# A minibinder for the S23 ribosomal protein from Tannerella

Target, the S23 ribosomal protein from Tannerella: MSREIRTHKDLLVWQQGMELVVLVYRMTWTFPKYEIYALSNQMQRAAVSIPTNVAEGFGRRGRQELVQFLYIALGSASEVETLLIIAERLNYINHESFRKTEELLDNIIRMIGGLIRSIKQKE

Starting binder: GDAEEAKELFEEILEEMEEMLEEYEEKLDLDSPRGREYLAAAEAGLAKAIGFIENLLNDEDFDNPSDRDAILASAERHKETLAKLIEEFEEKHS

Computed backbone of the complex, before any changes:
Amino acid sequence: MSREIRTHKDLLVWQQGMELVVLVYRMTWTFPKYEIYALSNQMQRAAVSIPTNVAEGFGRRGRQELVQFLYIALGSASEVETLLIIAERLNYINHESFRKTEELLDNIIRMIGGLIRSIKQKE
Amino acid sequence: GDAEEAKELFEEILEEMEEMLEEYEEKLDLDSPRGREYLAAAEAGLAKAIGFIENLLNDEDFDNPSDRDAILASAERHKETLAKLIEEFEEKHS
Repeated sequence: MSREIRTHKDLLVWQQGMELVVLVYRMTWTFPKYEIYALSNQMQRAAVSIPTNVAEGFGRRGRQELVQFLYIALGSASEVETLLIIAERLNYINHESFRKTEELLDNIIRMIGGLIRSIKQKE
Repeated sequence: GDAEEAKELFEEILEEMEEMLEEYEEKLDLDSPRGREYLAAAEAGLAKAIGFIENLLNDEDFDNPSDRDAILASAERHKETLAKLIEEFEEKHS
């Protein structure tokens, strides 16, 4: 069977979103324990929201619903970027870890934006 | 109409985020290294959130009704995340 997009698991943006989730969980494990219910929790929730909203949108039948979930995923990606900046400013992560994670996140943001634009241009 | 109402909601969200920063600046001890660290982090995060929201407000997609609701929800969630983070920090370090 040739490789084709049949489920959200075939989408590169979903795959990279899952990679980001794992990275964020590993990163936040090293944060001070008093952040468990604060910064760590918020970063983890925002990161998980990216692939889950991509998957939810892909499971919908309408282009408008897909775009709406992609905008939610895009907002969640921006939220992770904001929280990552906070983590770096608090010295919870070094600059190398920040830039590596930011590069993955930037790729995800660009893919989501490109998907939204592609879907709207086909109309 | 709906587009003007949505822009007013965005502007209200931005104003509330700026007021949050001013309020917490008065609560943080600026002679404390930890207080200065949190203020600087809050300012950097708020500046990033404001920039994201401003970009969404000026995006041509903002005028599309089906897109506006998702964009507004993202902006509100961003504000709420920052507010909760700052409150929980104060609660744990007060």

All structures and changes in binding described here come from computation rather than measurement.

## The faces of helices 2 and 3

Step 1 is A42V, in helix 2 of the binder, where the alanine makes no lasting contact with the target. The variant ranks far higher than the starting design and becomes the baseline.

The valine has no steady partner on the target either, but contacts shift elsewhere. Binder E37 now rests on target L90, and binder S66 and T81 gain hydrogen bonds to target Q68 and R45, while binder D61 stops packing against target K120. The effect appears indirect: perhaps the larger side chain adjusts how the binder's helices sit together.

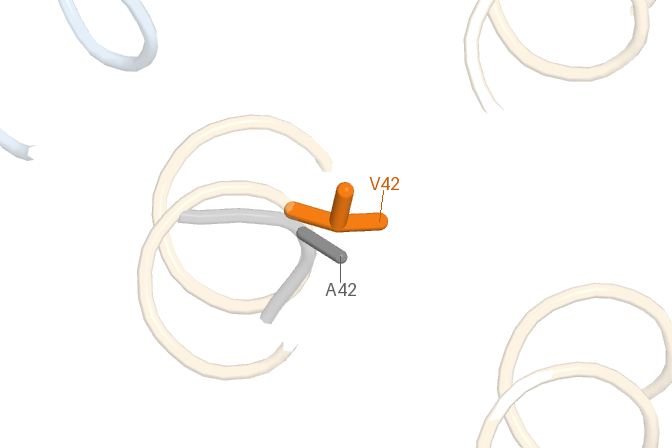
A42V, with no target residue near enough to draw; close-ups show the old side chain in gray, the new one in orange and target residues in blue. In every panel, a dashed line is a polar contact in that particular model; the text counts only contacts that most of the models share.

Step 2 combines A41H+K48Y+H78R+L85V. In helix 2, A41 lies against target I86, R89 and L90, while K48 lies along target E81 and I85 and forms a salt bridge with the glutamate. In helix 3, H78 touches target S78 and E79 and hydrogen-bonds to T82, and L85 covers target A38 and L39.

Predicted affinity falls sharply, and the baseline stays. The variant cannot be placed reliably on the target, so its contacts are unknown. Crowding at position 41 and removal of the salt bridge are plausible causes, but the swaps cannot be judged separately.

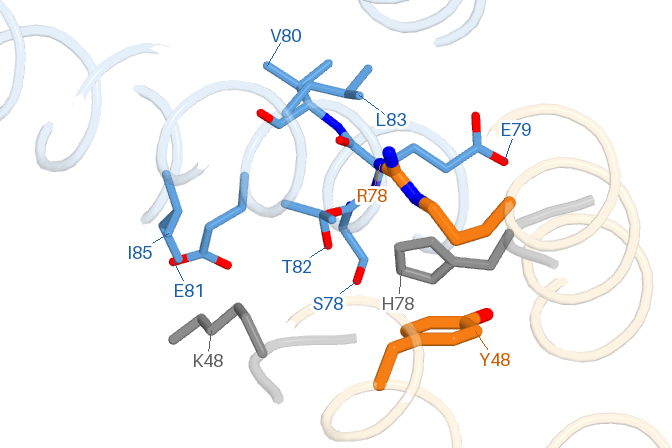
K48Y and H78R overlaid on the baseline's pose, beside target residues S78 to L83 and I85.

Step 3 makes G45A+A70I+H78Q+K92V. G45, in helix 2, only grazes target T82, I85 and I86. In helix 3, A70 touches target Y71, H78 sits by target S78, E79 and T82, and K92 lies against target Y34 and hydrogen-bonds to its backbone. The combination is computed to be favorable, and all four swaps are carried forward.

A45 now packs against the residues that glycine scarcely reached, and I70 spreads over target Q68, Y71 and I72. Q78 hydrogen-bonds to both target S78 and T82 while staying against E79. V92 keeps the contact with target Y34 without the hydrogen bond. Elsewhere, binder A44 leaves target R89 and binder S66 leaves target Q68. Fuller nonpolar packing and a better polar fit probably outweigh these losses, though no single swap can take the credit.

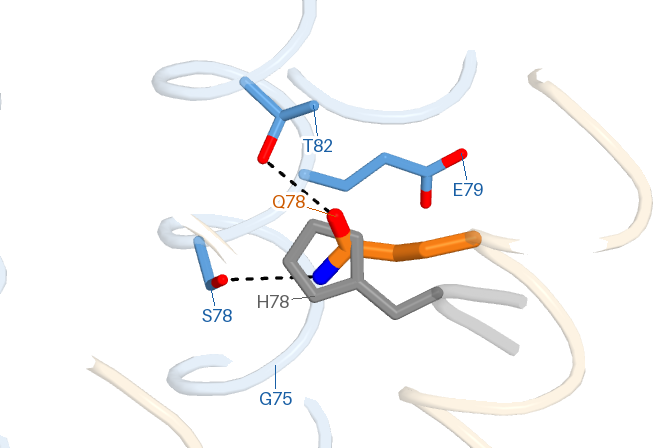
H78Q with target G75, S78, E79 and T82.

## The connecting loop and its neighboring helices

Step 4 tries D61F in the loop between binder helices 2 and 3. At this position the backbone hydrogen-bonds to target K120. The variant ranks about level with the baseline and is not kept.

The new ring lies against target R117, K120 and Q121, the backbone bond survives, and binder D63 gains a salt bridge to target K120. A backbone bond can persist whatever the side chain, which may explain the tolerance. Why the added contacts bring no gain is unclear.

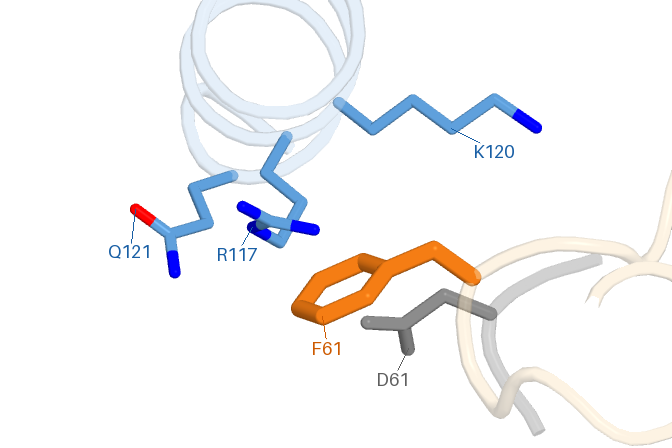
D61F with target R117, K120 and Q121.

Step 5 is F52L, in helix 2, where the phenylalanine packs against target L74, S78 and I109. This variant is expected to be a much weaker binder and is set aside.

No dependable binding arrangement emerges. Since only one residue changes, the loss belongs to position 52. Leucine is also hydrophobic, but it is smaller and lacks a flat ring, so this site probably needs a close match to phenylalanine's shape as well as its nonpolar character.

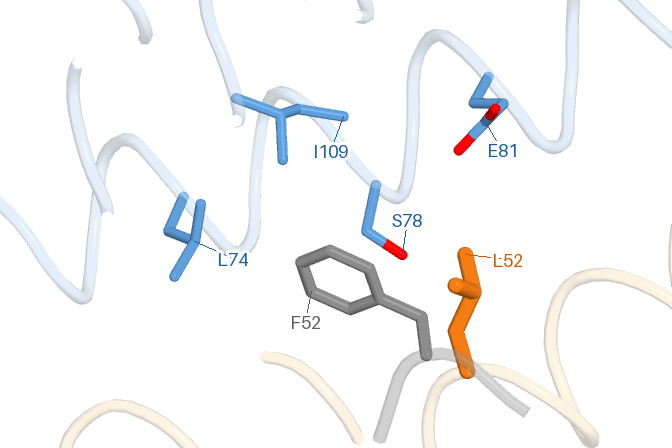
F52L overlaid on the baseline's pose, with target L74, S78, E81 and I109.

Step 6 brings together E37I+A45L+R77W+E88I. In helix 2, E37 rests on target L90 and A45 on target T82, I85 and I86. In helix 3, R77 forms a salt bridge with target E79 while lying near the like charge of target R45, and E88 touches target A38.

The result is far inferior by the score, and the baseline is unchanged. Its position on the target is uncertain. Leucine may overfill a space that accommodates alanine, and tryptophan cannot keep the salt bridge, but neither explanation is tested alone.

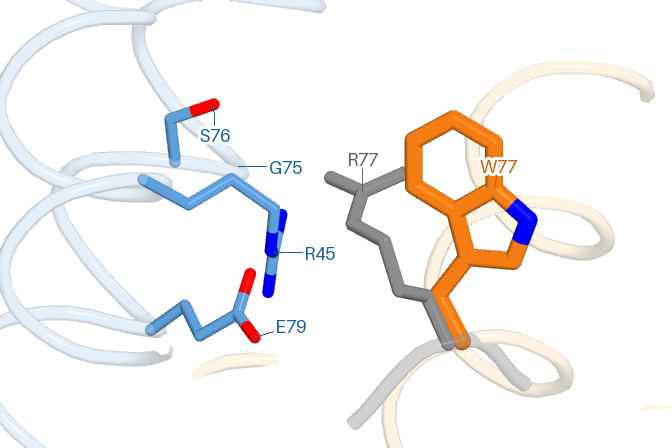
R77W overlaid on the baseline's pose, with target R45, G75, S76 and E79.

Step 7 returns to the loop with F62V, where the phenylalanine leans on target Y71. Predicted affinity rises, and this variant becomes the baseline.

Valine keeps the contact with target Y71. Nearby, binder D63 gains a salt bridge to target K120, and binder S66 recovers its hydrogen bond to target Q68. A smaller side chain may let the loop and the start of helix 3 settle closer to the target. The salt bridge is unlikely to be the whole explanation, since it also appears in step 4 without a gain.

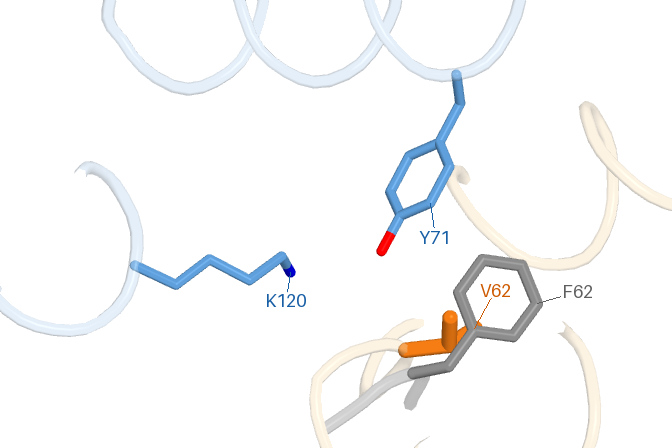
F62V with target Y71 and K120.

## Along helix 2 and across to R77

Step 8 tests R34Y+E37Q+L56I+R77A. Along helix 2, R34 hydrogen-bonds to target Y92, E37 touches target L90, and L56 packs against target L74. R77, in helix 3, pairs with target E79 close to target R45. The set is computed to be strongly unfavorable and is dropped.

The binder has no well-defined placement. Alanine at 77 removes any repulsion from target R45, but it gives up the salt bridge too. That loss, the replacement of R34 or the different branching of isoleucine at 56 could each contribute.

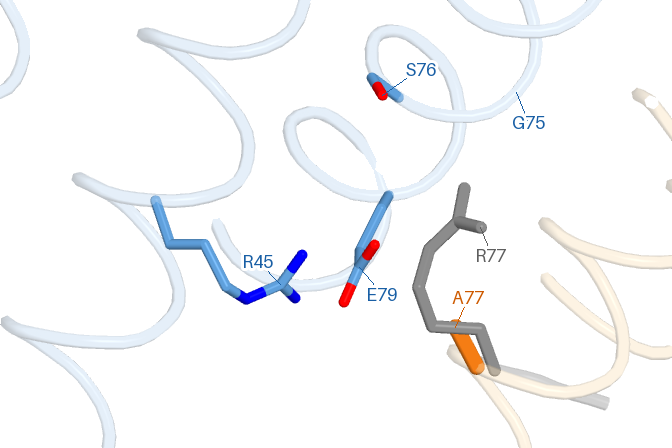
R77A overlaid on the baseline's pose, with target R45, G75, S76 and E79.

Step 9 stays within helix 2 for E37A+A41Q+V42D+A49V. E37 contacts target L90, and A41 fits against target I86, R89 and L90. V42 just brushes target I86, as A49 does target S78 and T82.

This variant ranks far lower, so the baseline holds. The modelled complex is too uncertain to read contacts from. Glutamine at 41, like histidine in step 2, may be too large and polar for the site, and aspartate puts a charge where valine helped in step 1. Both remain suspicions, because other swaps accompany them.

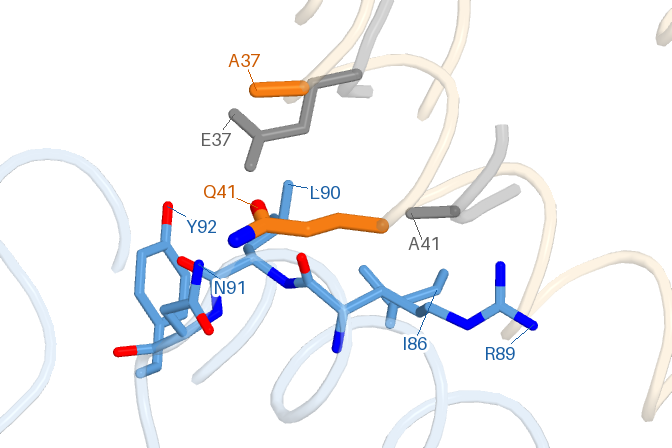
A41Q and E37A overlaid on the baseline's pose, with target I86, R89, L90, N91 and Y92.

Step 10 applies R34H+F52Y+D61N+R77Y. R34 bonds to target Y92, F52 sits on target L74, S78 and I109, and R77 pairs with target E79. In this baseline, loop residue D61 packs and forms a salt bridge with target R117, besides its backbone bond to target K120.

A much weaker binder is expected, and none of the swaps is kept. No trustworthy pose is found. The set removes the charges behind the salt bridges to target R117 and E79, and adds a hydroxyl to the sensitive ring at 52. Either change could be costly.

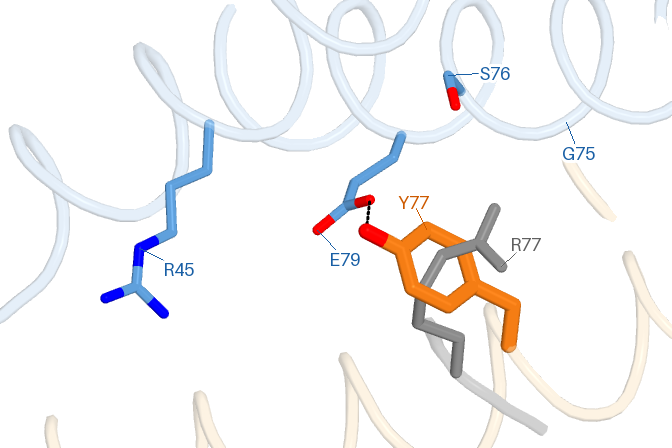
R77Y with target R45, G75, S76 and E79.

## The start of helix 2

Step 11 is the single swap Y38H, where the tyrosine packs against target L90. Predicted affinity is essentially unchanged, and the baseline keeps tyrosine. Histidine hardly reaches target L90, which suggests that this contact contributes little, perhaps because binder E37 and A41 also cover that leucine.

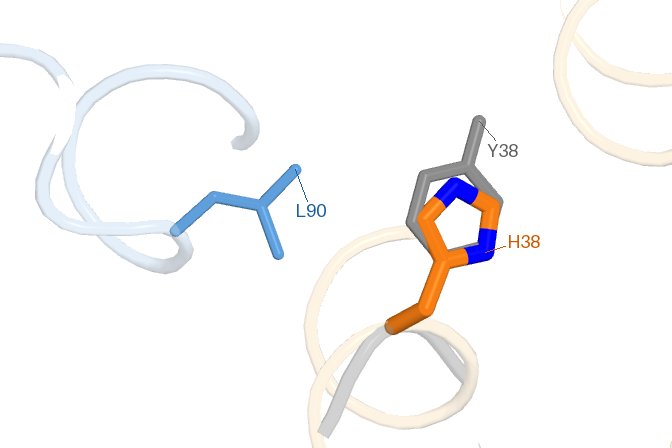
Y38H with target L90.

Step 12 introduces P33E, at a proline with no persistent target contact. The score is about the same, and the swap is not adopted. Glutamate finds no steady partner either, and binder E37 slips off target L90. Both position 33 and the E37 contact therefore seem to matter little here.

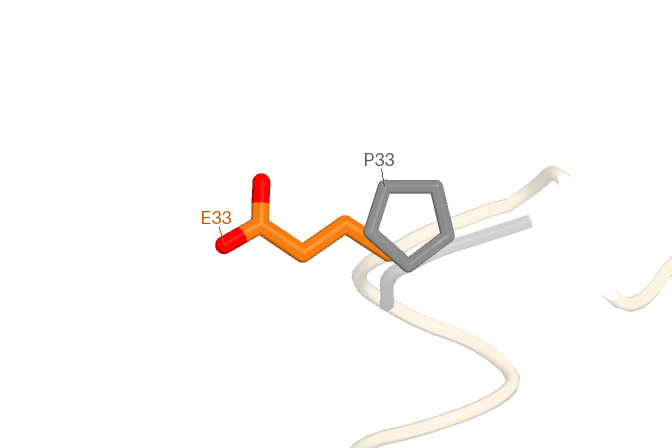
P33E, with no target residue near enough to draw.

## Helix 3 and its partners in helix 2

Step 13 makes I71L in helix 3, where the binder's isoleucine packs against the ring of target Y71. The variant is inferior by the score, so isoleucine stays.

Leucine only skims the ring, and the hydrogen bond from binder S66 to target Q68 disappears. The two side chains are isomers, but isoleucine branches nearer the backbone. That shape probably puts its bulk where the tyrosine can meet it.

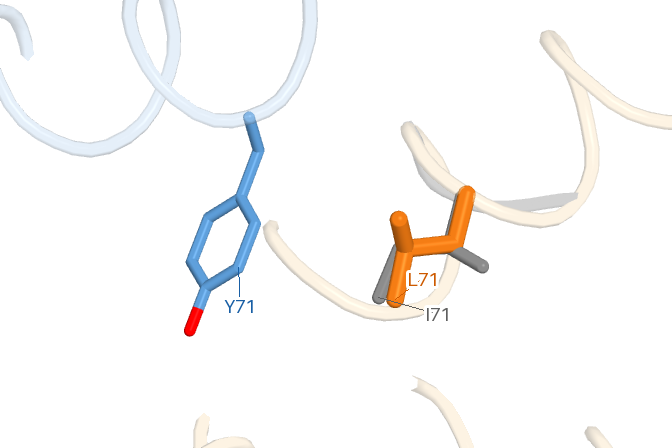
Binder I71L with target Y71.

Step 14 is E88N, farther along helix 3, where the glutamate touches target A38. The variant ranks neither higher nor lower to any clear degree, and the baseline is retained. Asparagine makes the same contact, so this position appears to need neither the negative charge nor the extra length.

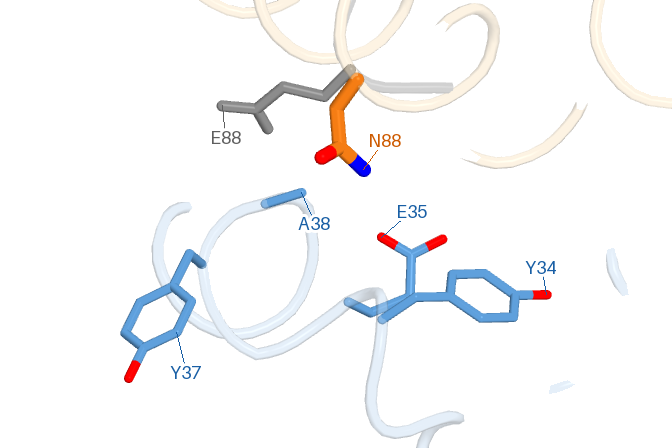
E88N with target Y34, E35, Y37 and A38.

Step 15 combines E37Y+Y38E+F52H+L85E. E37 and Y38 both touch target L90, F52 rests on target L74, S78 and I109, and L85 covers target A38 and L39. Predicted affinity falls steeply, and the variant is discarded.

Its binding arrangement is unresolved. Histidine makes position 52 smaller and more polar, while glutamate at 85 would press a charge against nonpolar target side chains. Step 5 makes position 52 a likely contributor, without clearing the other swaps.

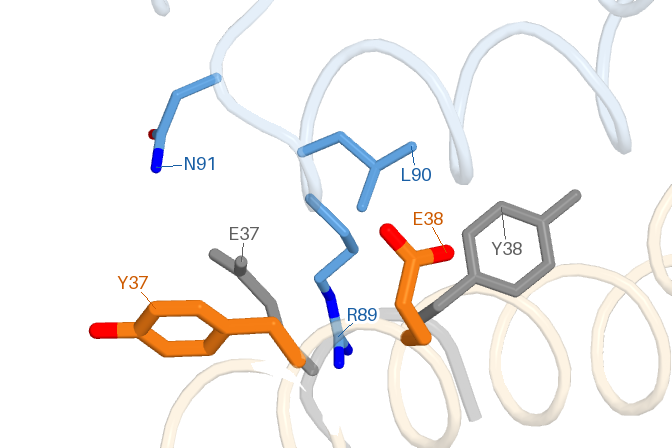
E37Y and Y38E overlaid on the baseline's pose, with target R89, L90 and N91.

Step 16 tries R34A+K48M+D67P+R77Y. R34 hydrogen-bonds to target Y92, and K48 lies along target I85 and pairs with E81. In helix 3, D67 touches target Y71 and pairs with target K120, while R77 pairs with target E79.

The combination is computed to be highly unfavorable, leaving the baseline in place. It yields no credible pose. The new side chains can form none of those salt bridges, and proline may disturb helix 3, but their separate effects are unknown.

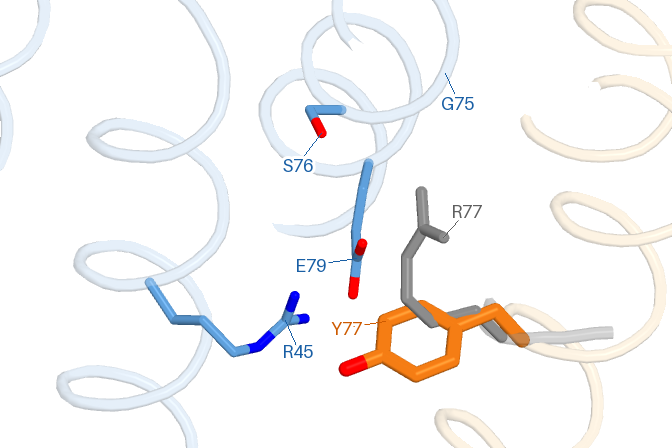
R77Y overlaid on the baseline's pose, with target R45, G75, S76 and E79.

## What the target asks of a binder

The best design is the baseline from step 7, carrying A42V+G45A+F62V+A70I+H78Q+K92V. It ranks far above the start, and its interface is predicted with confidence.

Its sequence: GDAEEAKELFEEILEEMEEMLEEYEEKLDLDSPRGREYLAAVEAALAKAIGFIENLLNDEDVDNPSDRDIILASAERQKETLAKLIEEFEEVHS

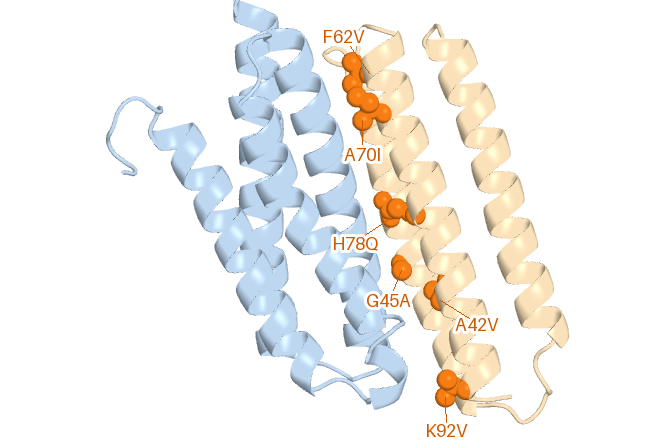
The whole final complex, with the target pale blue, the binder pale orange and side chains that differ from the start as orange spheres.

The predictions favor nonpolar side chains of particular shapes. Single swaps support phenylalanine at binder position 52 against target L74, S78 and I109, and isoleucine at 71 and valine at 62 against target Y71. Valine at 42 also helps, apparently indirectly. With less direct evidence, they favor small alanines at 41 and 45 against the target helix bearing I86, isoleucine at 70 beside target Y71, and leucine at 85 over target A38 and L39.

Polar partners accompany this packing in the model. Binder Q78 bonds to target S78 and T82, and binder R34 to target Y92. Binder K48 and R77 answer the target's acidic E81 and E79, while binder D61, D63 and D67 meet its basic R117 and K120. Positions 33, 38, 61 and 88 each tolerate the one swap tried there alone.

The predictions argue most clearly against leucine at 52 or 71. On the weaker evidence of combined swaps, they also discourage bulk at 41 or 45, negative charge at 42 or 85, and giving up several salt bridges at once.